Designing a minibinder against a muconolactone Delta-isomerase family protein

The target is a muconolactone Delta-isomerase family protein from Actinomycetes.

Target sequence: MEFLVRLETQLPATMSPAERNALLERESAQGRELRRDGVIKAIWRLPGRLANVGIWTVDGAEALHSALASLPAWPWMTVTVTTLAAHPLMSDETQQSSPGARPPAEVPQKSACRILPGQSACCDSR

The binder is a minibinder of 66 residues.

Starting sequence: SVYTLTLKRDGDTLVIKAEGPGVTLEIKPDTKDPEEVRKAYEKFKEFFEKNGFPKEFLELIKPFLQ

The two are predicted to dock like this:
Amino acid sequence: MEFLVRLETQLPATMSPAERNALLERESAQGRELRRDGVIKAIWRLPGRLANVGIWTVDGAEALHSALASLPAWPWMTVTVTTLAAHPLMSDETQQSSPGARPPAEVPQKSACRILPGQSACCDSR
Amino acid sequence: SVYTLTLKRDGDTLVIKAEGPGVTLEIKPDTKDPEEVRKAYEKFKEFFEKNGFPKEFLELIKPFLQ
């Protein structure tokens, strides 16, 4: 299951620079673990702030919470979660209970595309 | 349609905001007050059920309130 997750961190002003640096190092280390484990599928920085947006892949909401709560900066995060659904372009196998969706979207369903290999005729003819 | 759940800690208060098509609910329970926590959970449960929110959102809120 995939979630769109936006994280923004606001550390307390009373936190010393050394504490901030140590926290952010631990945050990065945990982020690398989540990437290695396939939990964070993709992630982008939001420029100008201590924030990111990513695609998190976990087995349901409880697993997502556990992964988020594992982040050292968790106490100071604003978390925004959006559920995602499979898009037809990405989930063909799960949407094909029979070959009905196959012919129009793929390979040369038309003979004309086959007689012009290497040409864009298939793209042009739609 | 887009459904979002936002969770922000503000001291002992948890700011919980759920947004969907034409509907919004925001509750700021004091996490040290079990009655406020329970009421917030129940209000979000009712709100999600009435407005077709993903069931995963209530599951996400629950651990924050415990």

The site on the target spans strand residues M1, F3 and M77 to T83, helix residues A61, E62, L64 and H65, and loop residues W74 and P75. The binder's first strand runs alongside the target's, with binder L5 and L7 making backbone hydrogen bonds to target V81 and V79. Its second helix faces target M1, F3, V81 and the helix residues.

All structures here are computed, as is every verdict on whether binding rises, falls or holds, and nothing is measured. Each candidate edits the best design so far and is compared with it. Edits always refer to binder residues.

Problem: What does Y3->P/K8->R/P63->A do to the starting design?

Solution: It brings a large predicted gain. Binder R8 rests against target T78 as lysine did, A63 keeps proline's contact with target H65, and position 3 still only grazes the target strand. Removing a proline may steady the second helix, but the contacts do not explain the gain. All three edits carry forward.

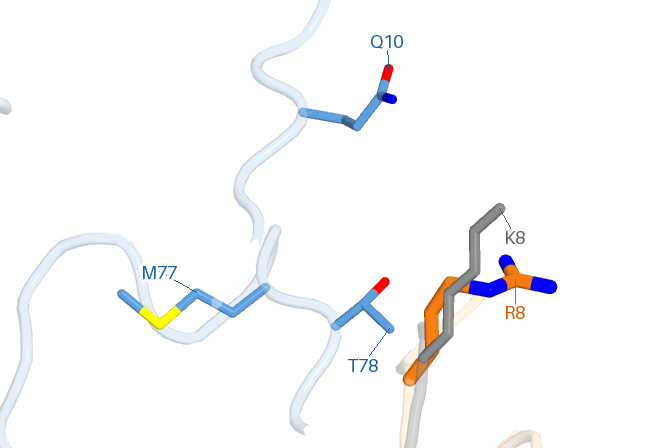
K8->R beside target Q10, M77 and T78, with the old side chain gray, the new one orange and target residues blue. In every panel, a dashed line is a polar contact in that particular model; a bond that most other predictions lack is treated as absent in the text.

Problem: How does L5->I/F57->M/L60->E fare?

Solution: Computed binding goes down sharply. Binder I5 keeps the backbone bond, but M57 loses phenylalanine's contact with target V81. Binder E60 gives up target L64 and V81, instead touching F3 and hydrogen bonding to T83. That bond is probably poor compensation for putting a charge on a greasy patch.

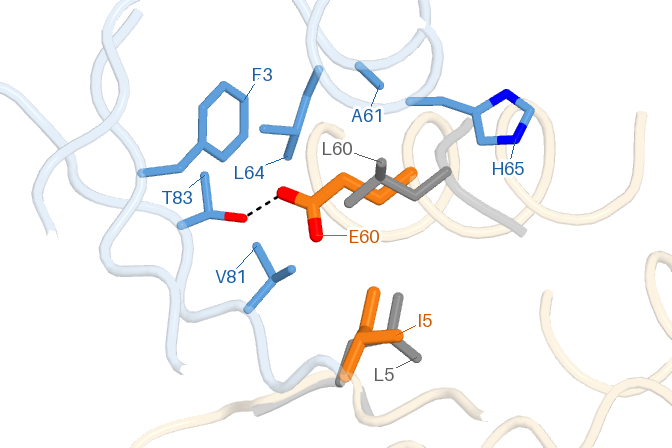
L60->E and L5->I with target F3, A61, L64, H65, V81 and T83.

Problem: What comes of P54->R/E56->H/E59->Q?

Solution: The candidate is predicted to bind far worse. Binder R54, in the loop before the second helix, still meets target T83, and Q59 remains peripheral. Binder H56 keeps target M1 but loses F3, and binder F57 leaves target V81. The start of this helix may sit less snugly.

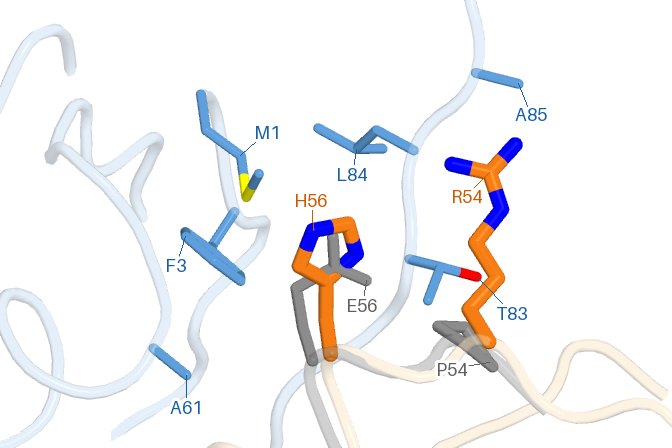
E56->H and P54->R near target M1, F3, A61 and T83.

Problem: What is the effect of R9->Q/A63->G/F64->R?

Solution: The predicted effect is strongly negative. Binder Q9 hydrogen bonds to target W74, and R64 forms a salt bridge with target E62 and a hydrogen bond to H65. However, the ring that lay against target H65 and W74 is gone, and G63 has no stable contact. The binder shifts, losing its T6 hydrogen bond to target T80 and its R8 contact with target T78. The new polar bonds apparently cannot offset this.

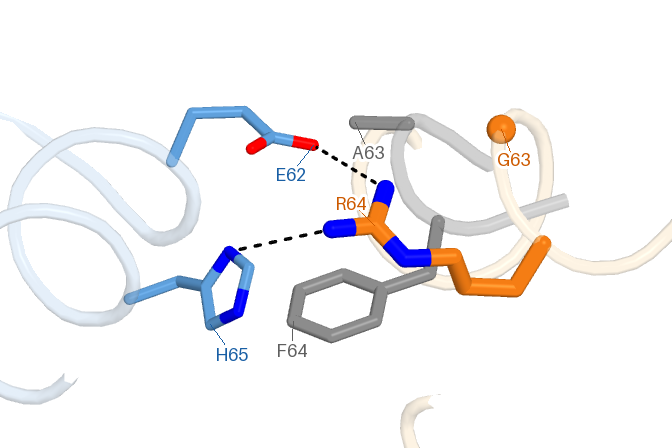
F64->R and A63->G by target E62 and H65, with the old binder laid onto the new pose.

Problem: Where does L5->M/L7->K/F57->H lead?

Solution: To a large predicted loss. Both strand positions keep their backbone bonds, and binder K7 adds hydrogen bonds to the backbone of target W74 and M77. But H57 lets go of target V81, the pose moves, and binder E56 leaves target M1 and F3. Polar groups at 7 and 57 plausibly suit these largely nonpolar surroundings poorly.

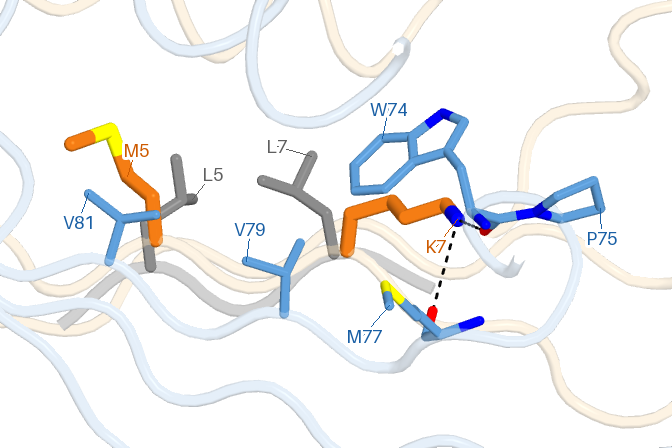
L7->K and L5->M with target W74, P75, M77, V79 and V81.

Problem: How about P3->N/L5->A/E56->K?

Solution: This is expected to hurt a great deal. Binder N3 stays marginal, A5 keeps its backbone bond, and K56 trades target F3 for T83. Unedited residues suffer too, as binder F57 loses target V81 and L60 loses target L64. The reversed charge, the smaller side chain at 5, or both may unsettle the helix.

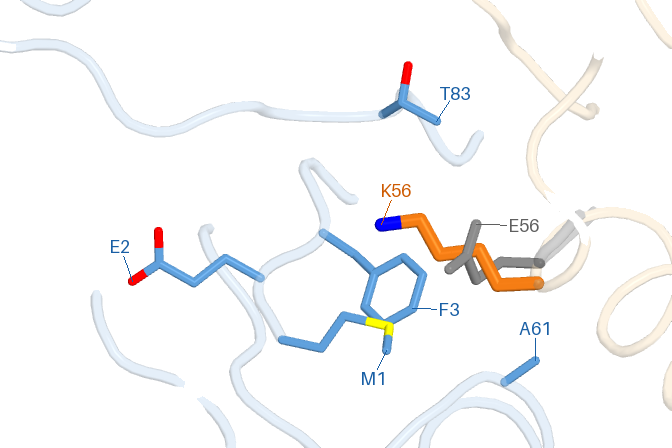
E56->K near target M1, E2, F3, A61 and T83.

Problem: What happens with L7->A/R8->N/L60->E?

Solution: Computed binding drops steeply. The binder can no longer be placed reliably, so no new contacts can be read. Previously, binder L7 paired with target V79, R8 lay against target T78, and L60 covered target A61, L64 and V81. Losing both leucines probably removes too much nonpolar surface.

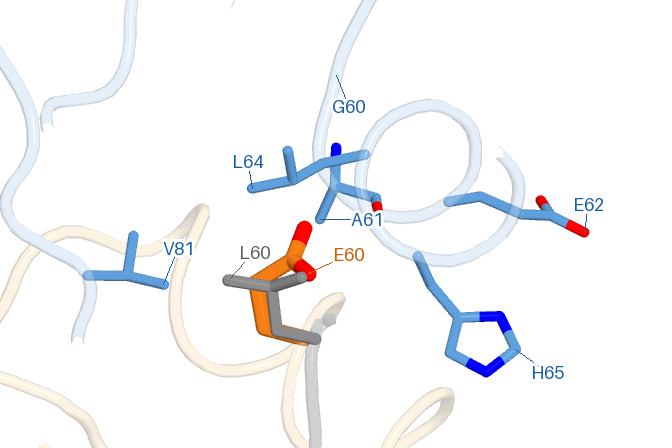
L60->E near target A61, L64, H65 and V81, with the variant laid onto the earlier design's pose.

Problem: What does V2->A/P54->L/L60->M change?

Solution: Predicted binding becomes much weaker. Binder A2 only brushes target T82, where valine made firmer contact, while L54 still meets target T83. Binder M60 keeps target A61 and L64 but misses V81. Leucine's branched shape may matter as well as its greasiness, though the other edits could share the blame.

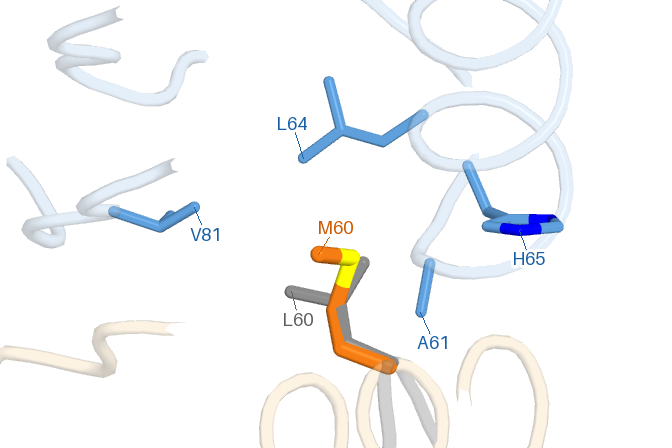
L60->M among target A61, L64, H65 and V81.

Problem: How does V2->I/R9->H/F57->L compare?

Solution: Computed binding stays about level, so the edits are not kept. Binder I2 holds target T82, and H9 settles against target W74, which arginine only skimmed. Binder L57 retains target V81 and adds T83, suggesting that this spot does not require an aromatic ring.

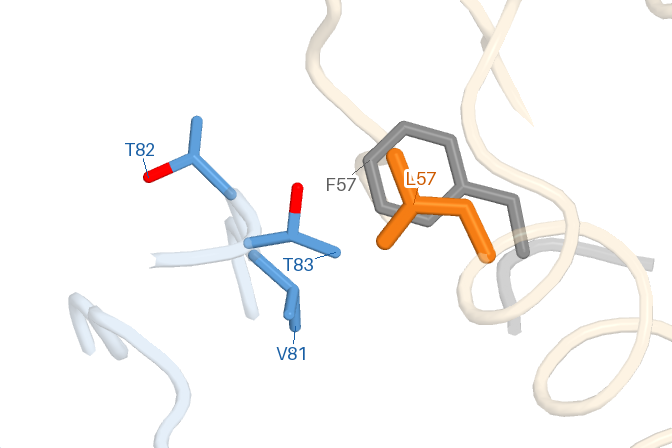
F57->L beside target V81, T82 and T83.

Problem: What follows from L7->I/R8->K/E26->F?

Solution: The predicted effect is neutral, and nothing carries forward. Binder I7 keeps the backbone bond to target V79, K8 lies against target T78, and position 26, on the third strand, stays off the interface. Since lysine returns without evident cost, K8->R seems unlikely to explain the first candidate's gain alone.

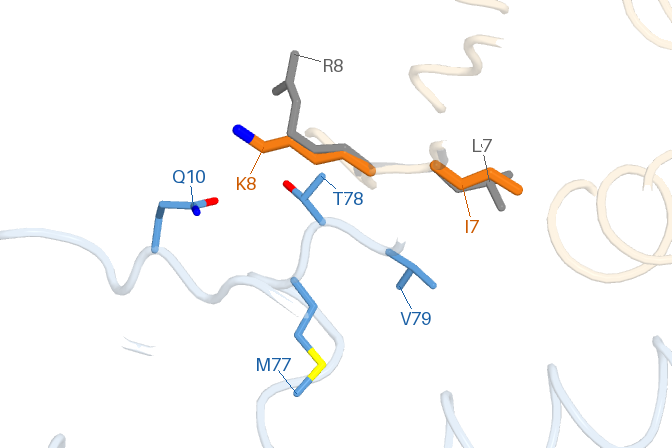
L7->I and R8->K with target Q10, M77, T78 and V79.

Problem: What is the result of L7->H/L60->T/F64->H?

Solution: A heavy loss is predicted, and the modelled placement is too uncertain to interpret. The replaced residues had met target V79, the patch around L64 and V81, and H65 and W74. Making all three more polar at once probably strips the interface of its hydrophobic center.

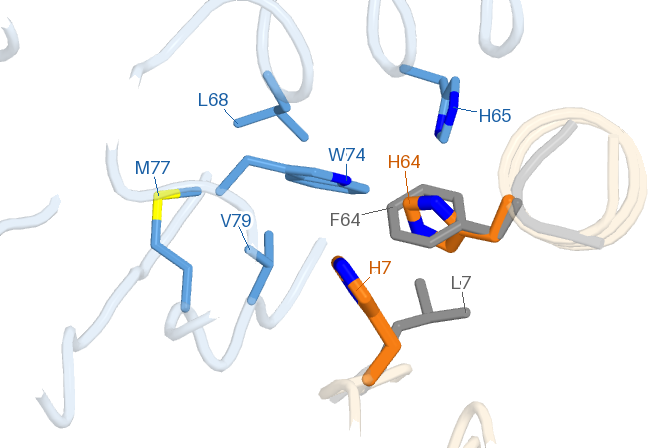
L7->H and F64->H near target H65, L68, W74, M77 and V79.

Problem: How does R9->F/E56->K/F57->L turn out?

Solution: It is predicted to bind worse. Binder F9 gains firmer contact with target W74 and P75, but K56 again swaps target F3 for T83, and L57 reaches T83 without V81. Binder T6 also loses its hydrogen bond to target T80. Since L57 was tolerated earlier, K56 is the likelier culprit, though F9 is not cleared.

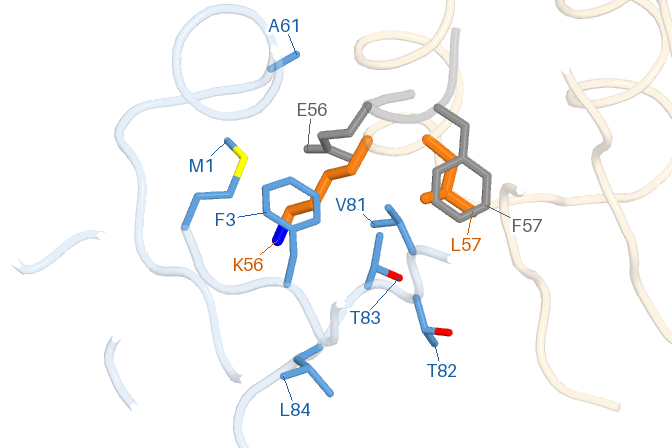
E56->K and F57->L with target M1, F3, V81 and T83.

Problem: What does S1->D/R8->K/F57->L bring?

Solution: There is no clear change in computed binding, and the edits are set aside. The binder's first residue stays clear of the target, K8 preserves the contact with target T78, and L57 spans target V81 and T83. Leucine again looks like a fair substitute for phenylalanine.

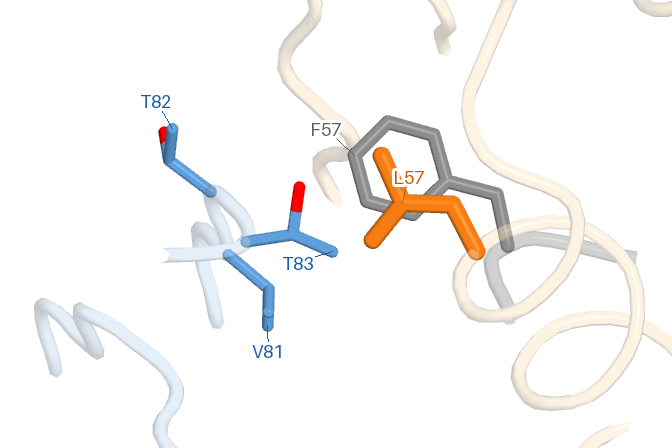
F57->L next to target V81, T82 and T83.

Problem: What about R9->Q/T31->R/F57->L?

Solution: Computed binding goes up, and all three edits join the best design so far. Binder L57 spans target V81 and T83, while binder L60 exchanges target A61 for H65. Binder Q9 skims the target loop as arginine did, and R31, in a binder loop, makes no lasting contact. L57 also appeared in neutral candidates, so the contacts alone do not explain the gain.

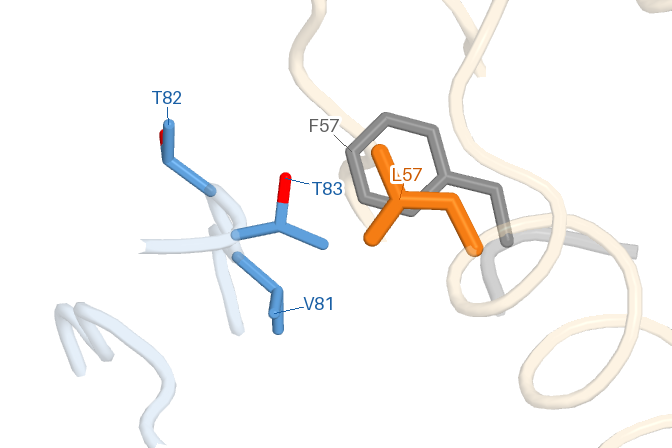
F57->L alongside target V81, T82 and T83.

Problem: From this design, what does L7->I/L60->Q/A63->L do?

Solution: It is expected to hurt badly. Binder I7 keeps its backbone bond. Binder Q60 hydrogen bonds to the backbone of target A61 but loses V81, while the bulkier L63 spreads from target H65 onto A61 and E62. I7 was tolerated before, which points to a polar residue at 60 or crowding at 63.

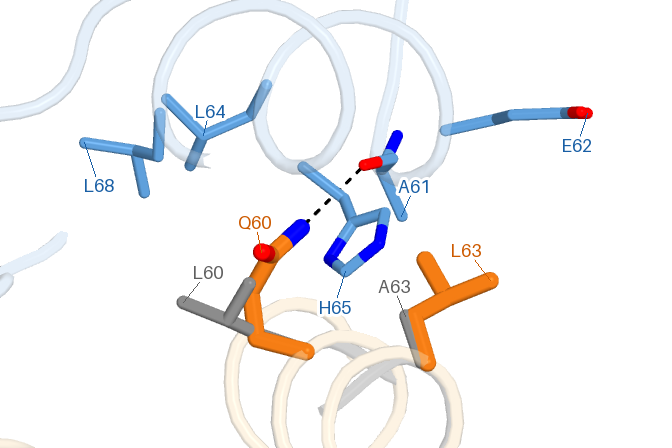
L60->Q and A63->L by target A61, E62, L64 and H65, with the old binder laid onto the new pose.

Problem: What effect does V2->T/K45->R/E46->A have?

Solution: Predicted binding is essentially unchanged, so the edits are dropped. Binder T2 sits closer against target T82 than valine did, apparently to little effect. Positions 45 and 46, on the first helix, have no stable target contact before or after.

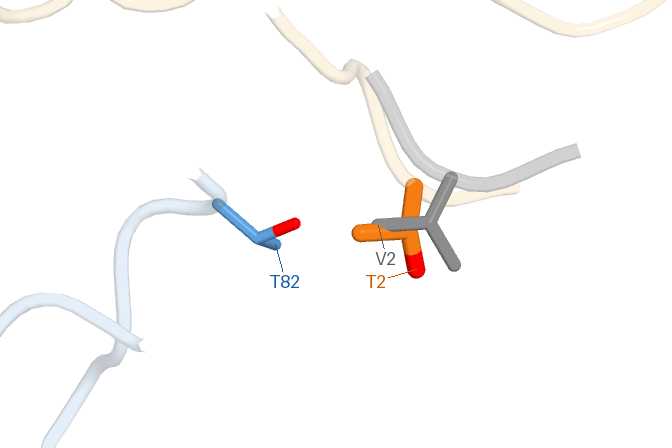
V2->T beside target T82.

Problem: How does Q9->N/E59->R/F64->H perform?

Solution: Computed binding holds roughly steady, and the edits are not adopted. Binder N9 hydrogen bonds to the backbone of target W74, and R59 forms a salt bridge with target E62. Binder H64 preserves the ring contacts with target H65 and W74 and adds a hydrogen bond to H65. Any benefit may be offset by binder E56 now lying near the like-charged target E62.

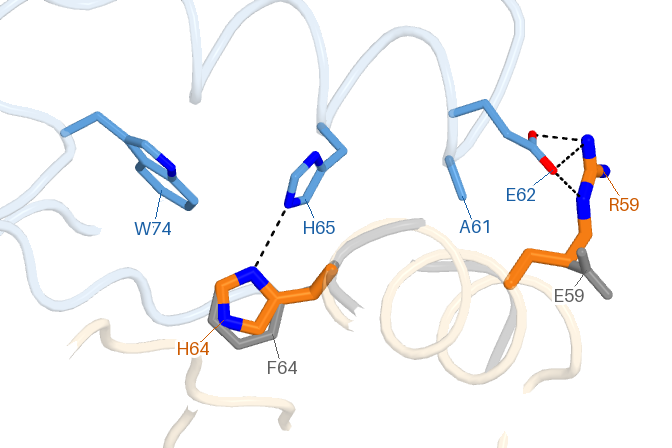
F64->H and E59->R with target A61, E62, H65 and W74.

The best design overall is the one produced by R9->Q/T31->R/F57->L, which also carries Y3->P/K8->R/P63->A. It is predicted to bind far better than the start, with a confidently modelled interface.

Final sequence: SVPTLTLRQDGDTLVIKAEGPGVTLEIKPDRKDPEEVRKAYEKFKEFFEKNGFPKELLELIKAFLQ

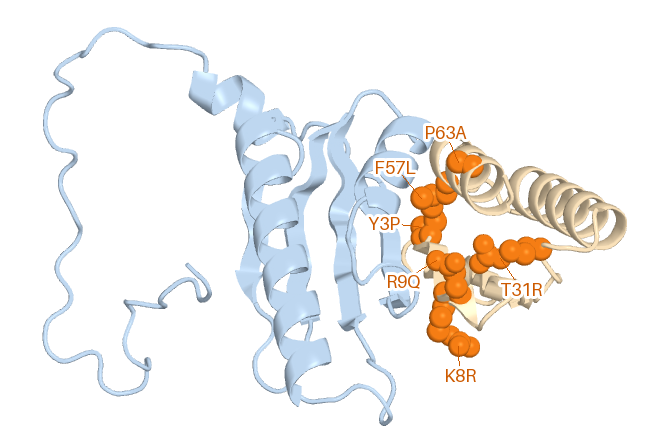
The whole final complex, with the target pale blue, the binder pale orange and side chains that differ from the start as orange spheres.

What does this target want? Because edits always came in groups, each preference is an inference. The predictions favor a binder strand paired with target V79 and V81, with leucine at 5 and leucine or isoleucine at 7. Binder T6 supplies a hydrogen bond to target T80, and either arginine or lysine at 8 suits target T78.

On the binder's helix, they favor leucine or phenylalanine at 57 and leucine at 60, together covering target V81 and L64. Every candidate that replaced L60 is predicted to bind far worse. They also favor keeping P54 by target T83, E56 by target M1 and F3, alanine at 63 by target H65, and a ring at 64 against target H65 and W74, either phenylalanine or possibly histidine.

The predictions argue against polar or charged side chains at binder positions 7, 57 and 60, lysine or histidine at 56, and glycine or a bulky residue at 63. Above all, they discourage trading nonpolar contact around target V81 for an extra hydrogen bond.